# Shaping a nanobody against monothiol glutaredoxin-S2

An arginine stands out from a strand of monothiol glutaredoxin-S2, a protein from the Pentapetalae group of flowering plants. Together with nearby hydrophobic side chains and a cluster of serines, it forms the site for the nanobody variants compared here.

Target sequence: MEKVMRLATEKGVVIFTKSSCCLCYAVNILFQEIGVFPVVHEIDKDPEGKEMEKAITKLGCNAPVPAVFIGGRLVGSTNEVMSLHLSGSLVPLLRPYRI

Starting nanobody: QVQLVESGGGMVQPGGSLRLSCAASGFTSETYNMSWVRRAPGKGPEWVSDIDYRTDNPRYADSVKGRFTISRDNAKNTLYLQMNSLKPEDTALYYCVKLEQDEFRISLSWGQGTQVTVSS

Predicted structure:
Amino acid sequence: MEKVMRLATEKGVVIFTKSSCCLCYAVNILFQEIGVFPVVHEIDKDPEGKEMEKAITKLGCNAPVPAVFIGGRLVGSTNEVMSLHLSGSLVPLLRPYRI
Amino acid sequence: QVQLVESGGGMVQPGGSLRLSCAASGFTSETYNMSWVRRAPGKGPEWVSDIDYRTDNPRYADSVKGRFTISRDNAKNTLYLQMNSLKPEDTALYYCVKLEQDEFRISLSWGQGTQVTVSS
Repeated sequence: MEKVMRLATEKGVVIFTKSSCCLCYAVNILFQEIGVFPVVHEIDKDPEGKEMEKAITKLGCNAPVPAVFIGGRLVGSTNEVMSLHLSGSLVPLLRPYRI
Repeated sequence: QVQLVESGGGMVQPGGSLRLSCAASGFTSETYNMSWVRRAPGKGPEWVSDIDYRTDNPRYADSVKGRFTISRDNAKNTLYLQMNSLKPEDTALYYCVKLEQDEFRISLSWGQGTQVTVSS
């Protein structure tokens, strides 16, 4: 729990991923098109990856990856990000973090 | 927890006007944004307009710019969409969407939608 929250709050936009996850790439590309470059943490390459996955699930992201945090708050996974985008809410949330 | 109820839809002729309302209840402390999203028959959702609750700054899709006006009444917890110069391509189910924050999460709430039909 503490490691996930520390990593999620250290930078403005953070994505927890697995290295084989195609949807994780799609979410990252969408953010880059908006002008945001998320910090990506591959949990399958982290020694604590299993505990991190449990923590993400406990926070309410049951996918569990991609797990997307904006401003230190959990957005969710691919479906939640796409809902934000289709509703027009994603760009305003990301605006403070655009380069 | 948040409930959104849209109203004001109906059938109008091209060139007509409608005003949509969205009453919000089930308060949380931090509304970031409210939006109108529409779904035309056989198509996916399309963002129409939103308003930033911090700045009160509206935004519009190019397809509705100059014809639609988004506004809100904080005293009534109500979001509005004034739709003028309606076209057949504006026919859709119109949803009110509310973006909220709490201590650990960002989440969306969707209404059930109100139908707008523009036909001769």

All structures and effects on binding are computed rather than measured, reflecting how a predictive model judges each interface. Residues are numbered sequentially along each chain, without an antibody numbering scheme.

At the start, the binder's CDR3 loop runs along target Arg73, Leu74 and Val75, while its framework covers target Leu86, Ser87 and Gly88. Each variant is made from the running best and compared with it. Mutations are always in the binder, and they carry forward only where stated.

## 1. Leu108→Glu

Leu108 in CDR3 rests against Ser83 and Leu84 on a target helix. What happens when it becomes a charged glutamate?

Result: A large predicted loss. The model cannot place the binder reliably, so there are no new contacts to explain why glutamate fares poorly in this sequence.

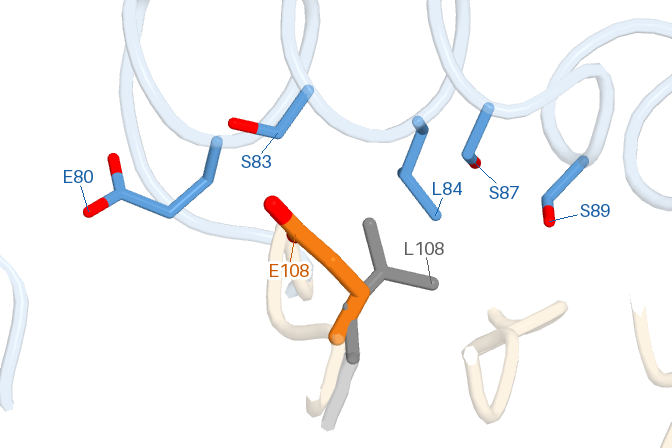
Leu108→Glu is laid onto the earlier pose, with the old side chain gray, the new one orange and target residues, including Ser83, Leu84 and Ser87, blue. The close-ups each come from a single predicted structure, whose polar contacts are dashed; the text follows the consensus of the predictions, so the two can differ.

## 2. Asn33→Pro/Asp102→Phe/Ile106→Phe

Asn33 in CDR1 grazes target Pro92. In CDR3, the Asp102 backbone hydrogen-bonds to target Arg73, while Ile106 lies against target Arg73, Val75 and Leu93 and pairs its backbone with Leu74. How do a proline and two aromatic rings fare?

Result: The variant is a far poorer predicted binder, with no dependable pose. The rings may crowd the strand, or proline may distort CDR1, but these effects cannot be separated.

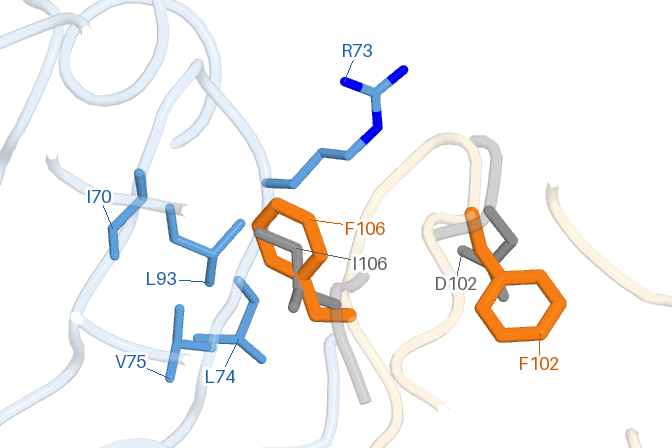
Ile106→Phe and Asp102→Phe are shown with target Arg73, Leu74, Val75 and Leu93.

## 3. Asn33→Leu

Binder Asn33 makes only glancing contact with target Pro92. What does a nonpolar side chain of similar size do here?

Result: The mutation is expected to enhance affinity, and it joins the running best. Leu33 settles against target Ser89, probably giving a closer fit than the polar amide does.

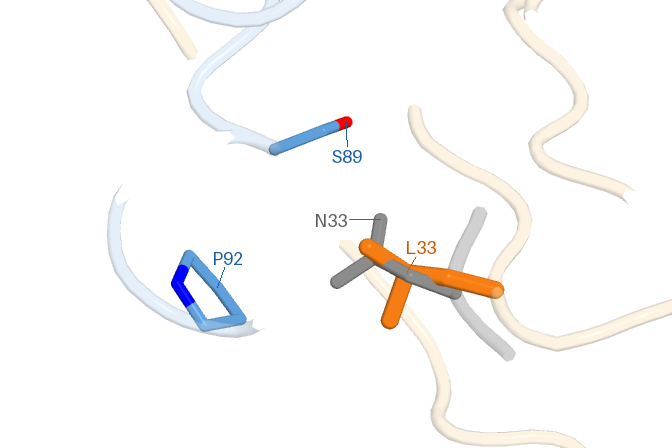
Asn33→Leu is shown beside target Ser89 and Pro92.

## 4. Leu33→Tyr

Binder Leu33 now touches target Ser89. How does the larger tyrosine compare?

Result: It is predicted to be deleterious. Tyr33 meets target Pro92 instead, and binder Arg105 loses its hydrogen bond to the backbone of target Leu59. The ring may shift how the binder sits.

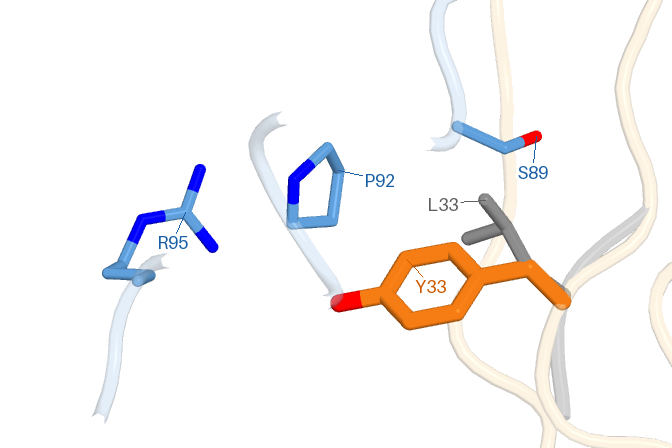
Leu33→Tyr appears with target Ser89, Pro92 and Arg95.

## 5. Val97→Tyr

Val97, at the base of CDR3, contacts target Ser87. What follows when this compact residue becomes aromatic?

Result: By the model, the variant is much less likely to bind, and its placement is uncertain. Binder Val37, Trp47 and Trp110 also gather around that serine, so tyrosine probably lacks room.

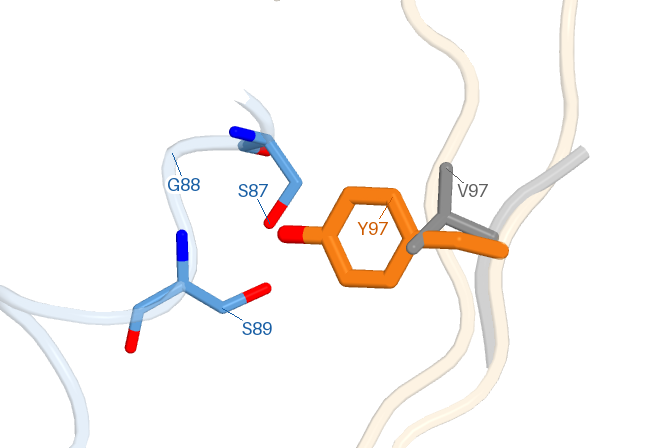
Val97→Tyr is overlaid on the earlier pose near target Ser87, Gly88 and Ser89.

## 6. Leu99→Ile

Leu99 in CDR3 makes a hydrophobic contact with target Leu93. Does moving its branch point matter?

Result: The mutation is expected to reduce affinity. Ile99 lies against target Leu84 and Ser89 instead, suggesting that leucine's shape is better suited to reaching Leu93.

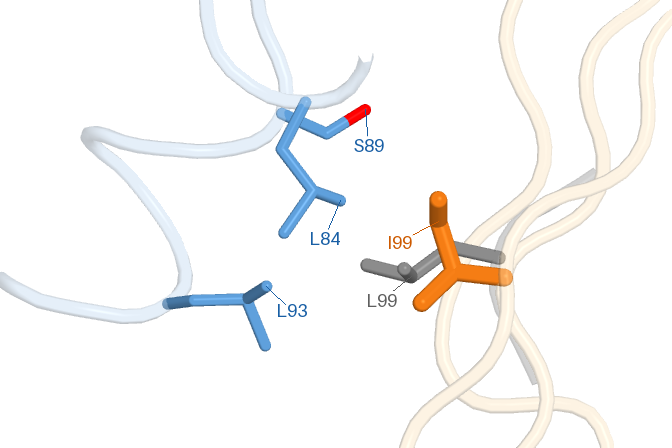
Leu99→Ile is shown among target Leu84, Ser89 and Leu93.

## 7. Phe104→Tyr

Phe104 in CDR3 shares a backbone hydrogen bond with target Leu74. What is the effect of adding a hydroxyl to its ring?

Result: It is predicted to be neutral, and Phe104 stays. Tyrosine keeps the same bond, which involves no side-chain atoms and so is probably indifferent to the swap.

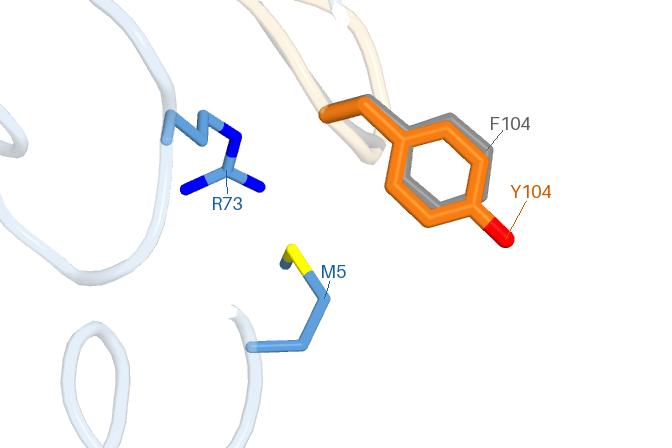
Phe104→Tyr is drawn with target Met5 and Arg73.

## 8. Val97→Leu/Leu99→Met/Phe104→Met

These CDR3 residues contact target Ser87, Leu93 and the Leu74 backbone, respectively. What if all three change shape but remain nonpolar?

Result: Predicted affinity falls sharply, and no trustworthy pose emerges. Hydrophobic character alone seems insufficient, although no single mutation can be blamed.

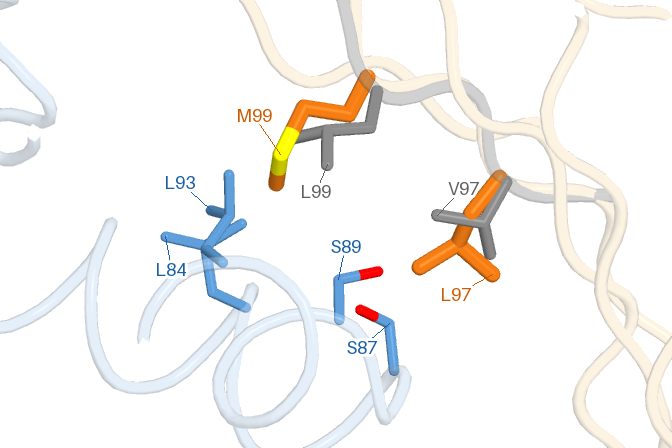
Leu99→Met and Val97→Leu are laid onto the earlier pose beside target Leu84, Ser87, Ser89 and Leu93.

## 9. Arg59→Gln

Arg59 in CDR2 sits near another positive charge, target Arg95. What does an uncharged glutamine change?

Result: Predicted binding is about the same, so Arg59 stays. Gln59 makes no lasting target contact, and any repulsion it relieves appears to be minor.

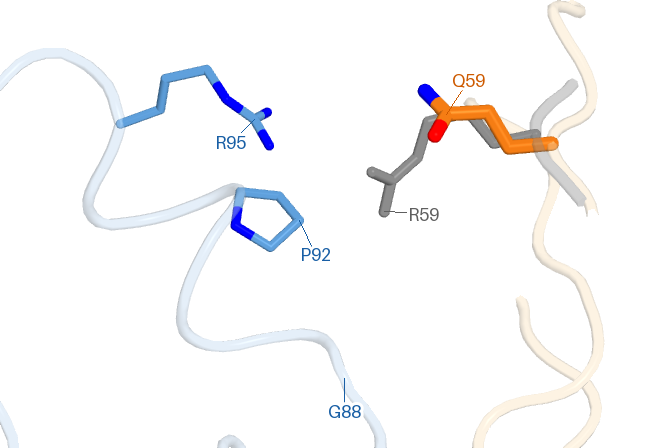
Arg59→Gln is shown near target Gly88, Pro92 and Arg95.

## 10. Tyr32→Arg/Phe104→Met/Arg105→Gly

Tyr32 in CDR1 leans on target Leu93, while binder Phe104 and Arg105 hydrogen-bond to the target backbone at Leu74 and Leu59, respectively. How does the interface respond to replacing all three?

Result: The combination is predicted to be strongly deleterious, leaving the pose unresolved. Glycine cannot supply arginine's side-chain bond and may loosen CDR3, while a charge near target Leu93 could also contribute.

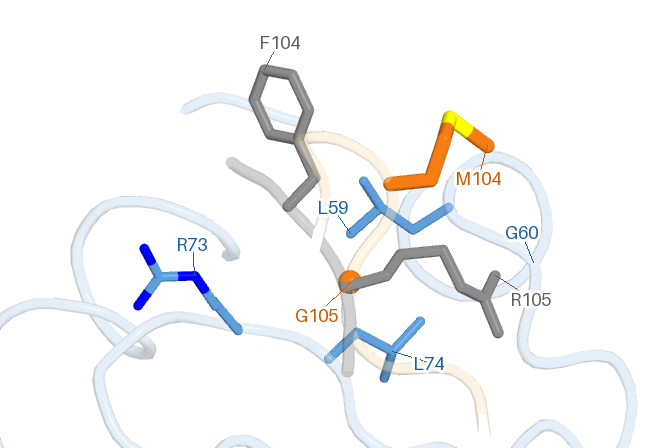
Arg105→Gly and Phe104→Met are overlaid on the earlier pose with target Leu59, Gly60, Arg73 and Leu74.

## 11. Tyr32→Leu/Asn57→Asp/Leu108→Glu

Binder Tyr32 contacts target Leu93, Asn57 in CDR2 has no steady partner, and Leu108 lies against target Ser83 and Leu84. What do a smaller nonpolar residue and two acids bring?

Result: A large predicted gain, and all three mutations enter the running best. Glu108 retains the contacts with target Ser83 and Leu84 and adds hydrogen bonds to Ser83 and Ser87. Binder Gln101 picks up a hydrogen bond to target Arg73. Leu32 only brushes target Leu93, and Asp57 has no steady contact.

Serine hydroxyls are good partners for a carboxylate, which may explain part of the gain. Yet Leu108→Glu alone is a large predicted loss in variant 1. Its value apparently depends on the residues at binder positions 32, 33 or 57, so the credit belongs to the combination.

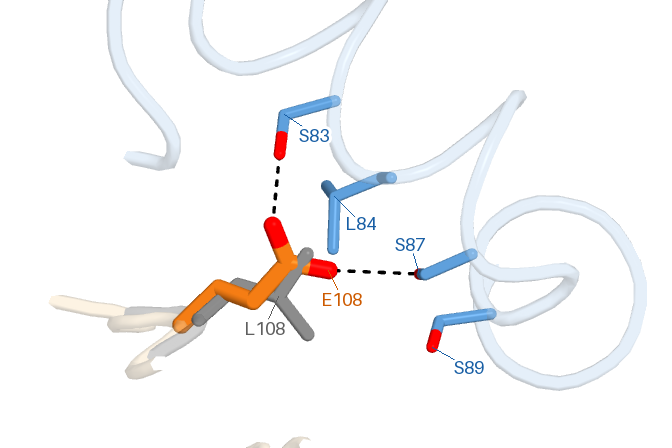
Leu108→Glu is shown with target Ser83, Leu84, Ser87 and Ser89.

## 12. Leu99→Met/Ile106→Leu/Glu108→Ile

Binder Leu99 and Ile106 both touch target Leu93, with Ile106 also meeting Arg73 and Val75, and Glu108 bonds to target Ser83 and Ser87. How does this nonpolar trio compare?

Result: It makes a much poorer predicted binder. Met99 only skims target Leu84 and Ser89, Leu106 trades target Arg73 for Leu84, and Ile108 stays in contact without the serine bonds. Binder Phe104 and Trp110 newly reach target Leu59 and Leu86, respectively, but this apparently does not compensate.

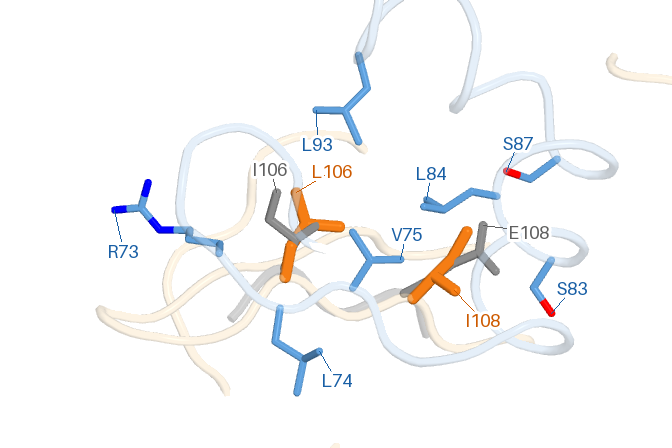
Ile106→Leu and Glu108→Ile appear with target Arg73, Val75, Ser83, Leu84, Ser87 and Leu93.

## 13. Leu99→Asp

Binder Leu99 sits against target Leu93. What does a short acidic side chain do in its place?

Result: It is expected to reduce affinity greatly. The binder adopts a different pose, where Asp99 touches target Val91 and forms salt bridges with Arg95 and Arg98. The original hydrophobic setting probably disfavors a charge, and new salt bridges need not mean a better interface.

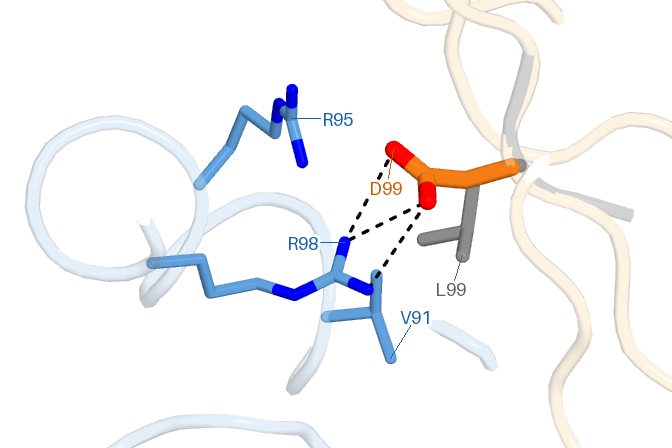
Leu99→Asp is shown with target Val91, Arg95 and Arg98, with the old binder laid onto the new pose.

## 14. Phe104→Ile/Arg105→Thr/Ile106→Gln

Binder Phe104 and Ile106 pair with the backbone of target Leu74, and Arg105 now rests against that residue. What happens when this whole stretch changes?

Result: By the model, binding becomes far less likely, with no reliable placement. A polar glutamine may suit target Val75 and Leu93 poorly, though its effect is not isolated.

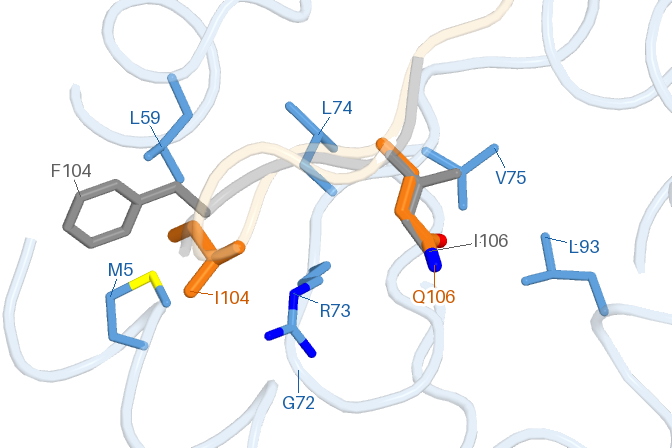
Ile106→Gln and Phe104→Ile are laid onto the earlier pose near target Arg73, Leu74, Val75 and Leu93.

## 15. Ile106→Leu

Binder Ile106 nestles among target Arg73, Val75 and Leu93. How does its isomer fare as the sole mutation?

Result: The predicted loss is large. Leu106 touches the same residues and keeps the backbone bond to target Leu74, so the contacts do not explain it. Isoleucine's branching near the backbone may help hold an extended strand shape.

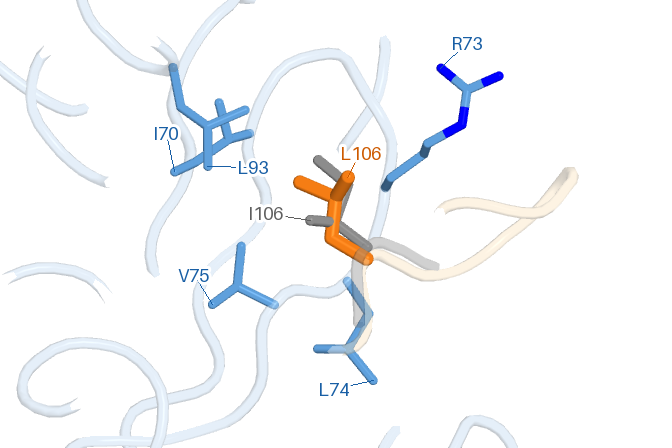
Ile106→Leu is drawn with target Ile70, Arg73, Leu74, Val75 and Leu93.

## 16. Leu33→His/Arg59→Tyr/Gln101→Leu

Binder Leu33 touches target Ser89, Arg59 lies near target Arg95, and Gln101 hydrogen-bonds to target Arg73. What comes of changing all three CDRs at once?

Result: Affinity is expected to drop steeply. His33 meets target Pro92, Tyr59 contacts target Arg95, and Leu101 touches target Arg73 without bonding. Binder Asp102 also loses its bond to Arg73, and Glu108 and Trp110 lose contacts with target Ser83. These losses seem to outweigh gains that include a salt bridge from binder Asp50 to target Arg95.

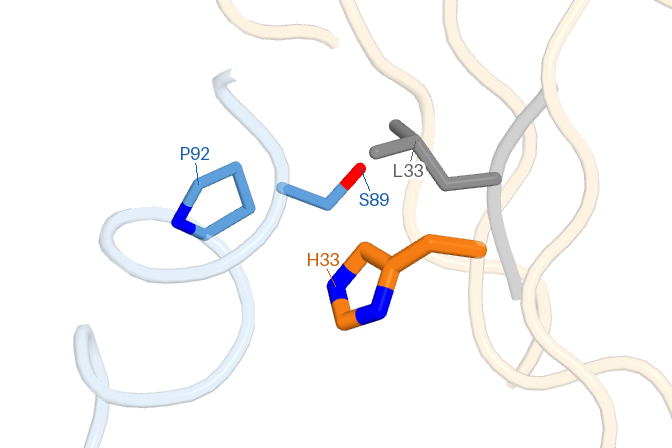
Leu33→His is shown beside target Ser89 and Pro92.

## 17. Ile106→Met

The side chain of binder Ile106 spans target Arg73, Val75 and Leu93. What does a flexible, unbranched replacement do?

Result: It is predicted to be deleterious. Met106 keeps the backbone bond but exchanges target Val75 for Ile70, while binder Leu99 gains contact with target Leu84. This again suggests a preference for isoleucine's shape.

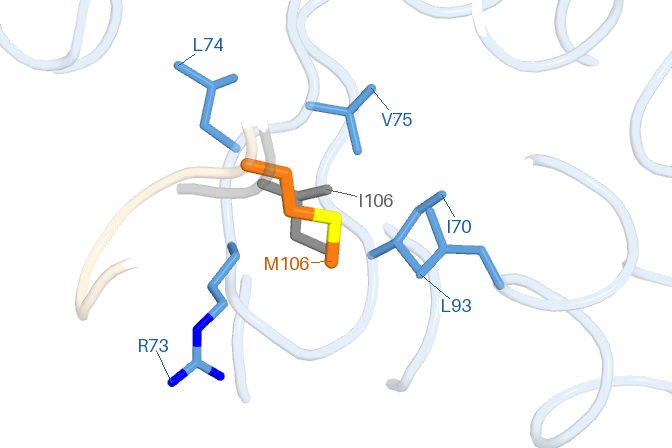
Ile106→Met appears among target Ile70, Arg73, Leu74, Val75 and Leu93.

## 18. Glu103→Trp

Glu103 in CDR3 has only marginal contact with target Arg73. Does a bulky aromatic residue alter the picture?

Result: No appreciable change is predicted, and Glu103 stays. Tryptophan also just grazes the arginine, suggesting that this position is peripheral.

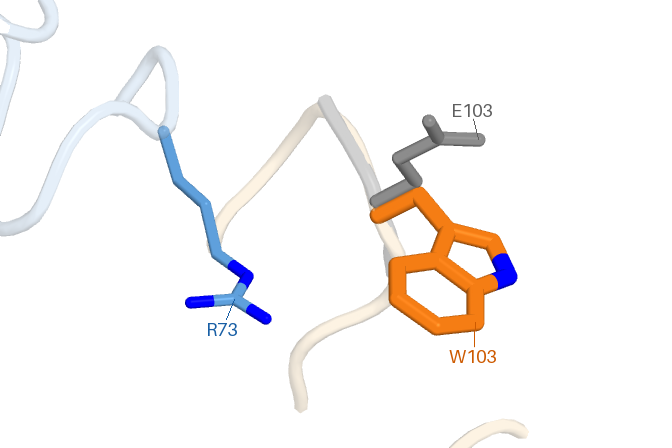
Glu103→Trp is shown with target Arg73.

## 19. Arg59→Tyr/Asp102→Ser/Glu108→Leu

Binder Arg59 neighbors target Arg95, the Asp102 backbone bonds to target Arg73, and Glu108 bonds to target Ser83 and Ser87. What if all three lose their charge?

Result: The set is predicted to be neutral and is not kept. Tyr59 rests on target Arg95, Ser102 preserves the backbone bond, and Leu108 contacts target Leu84. Binder Asp50 and Asp52 gain salt bridges to Arg95. These may offset losses that include the serine bonds and the bond from binder Gln101 to target Arg73.

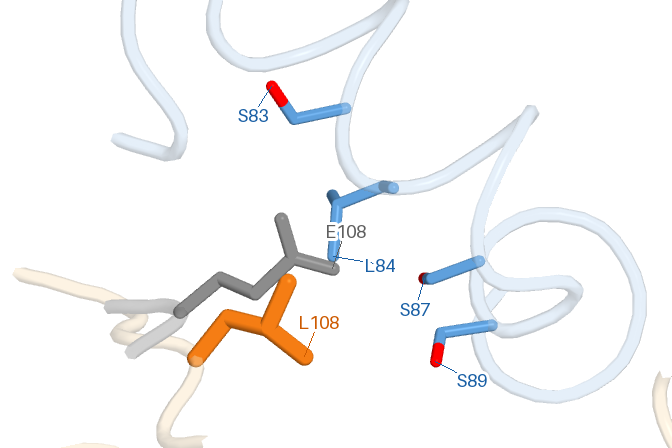
Glu108→Leu is drawn with target Ser83, Leu84, Ser87 and Ser89.

## The overall best design

Variant 11 ranks highest. It carries Tyr32→Leu/Asn33→Leu/Asn57→Asp/Leu108→Glu and is a far better predicted binder than the start, with a confidently modelled interface.

Final sequence: QVQLVESGGGMVQPGGSLRLSCAASGFTSETLLMSWVRRAPGKGPEWVSDIDYRTDDPRYADSVKGRFTISRDNAKNTLYLQMNSLKPEDTALYYCVKLEQDEFRISESWGQGTQVTVSS

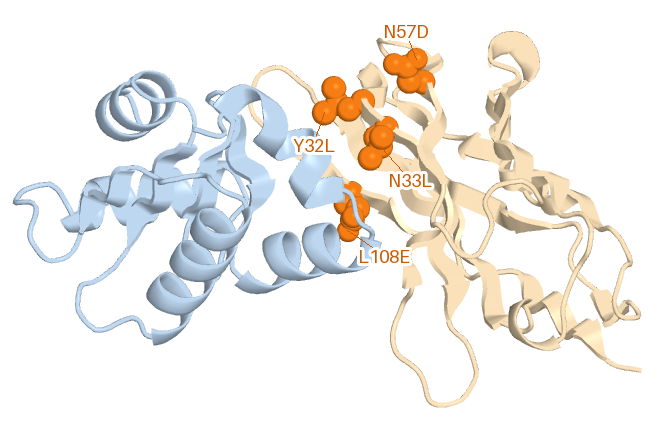
The whole final complex shows the target in pale blue and the binder in pale orange, with side chains that differ from the start as orange spheres.

## What this target wants from a binder

Along the target strand, the predictions favor a CDR3 that pairs its backbone with Leu74 through binder positions 104 and 106, and engages target Arg73 through Gln101 and the backbone at 102. Around target Leu93, they favor specific nonpolar shapes: isoleucine at binder 106 and leucine at 99.

Near the target serines, the favored arrangement has binder Leu33 against Ser89, with a compact Val97 and framework Val37, Trp47 and Trp110 around Ser87. Binder Glu108 bonds to target Ser83 and Ser87, but is favored only as tested with Leu32, Leu33 and Asp57. Leucine at 108 does about as well alongside Tyr59 and Ser102.

The model tolerates glutamine at binder 59, tryptophan at 103 and tyrosine at 104, without a predicted gain. It argues against aromatic bulk at 33 or 97, an acid at 99, and even conservative replacements of Leu99 or Ile106.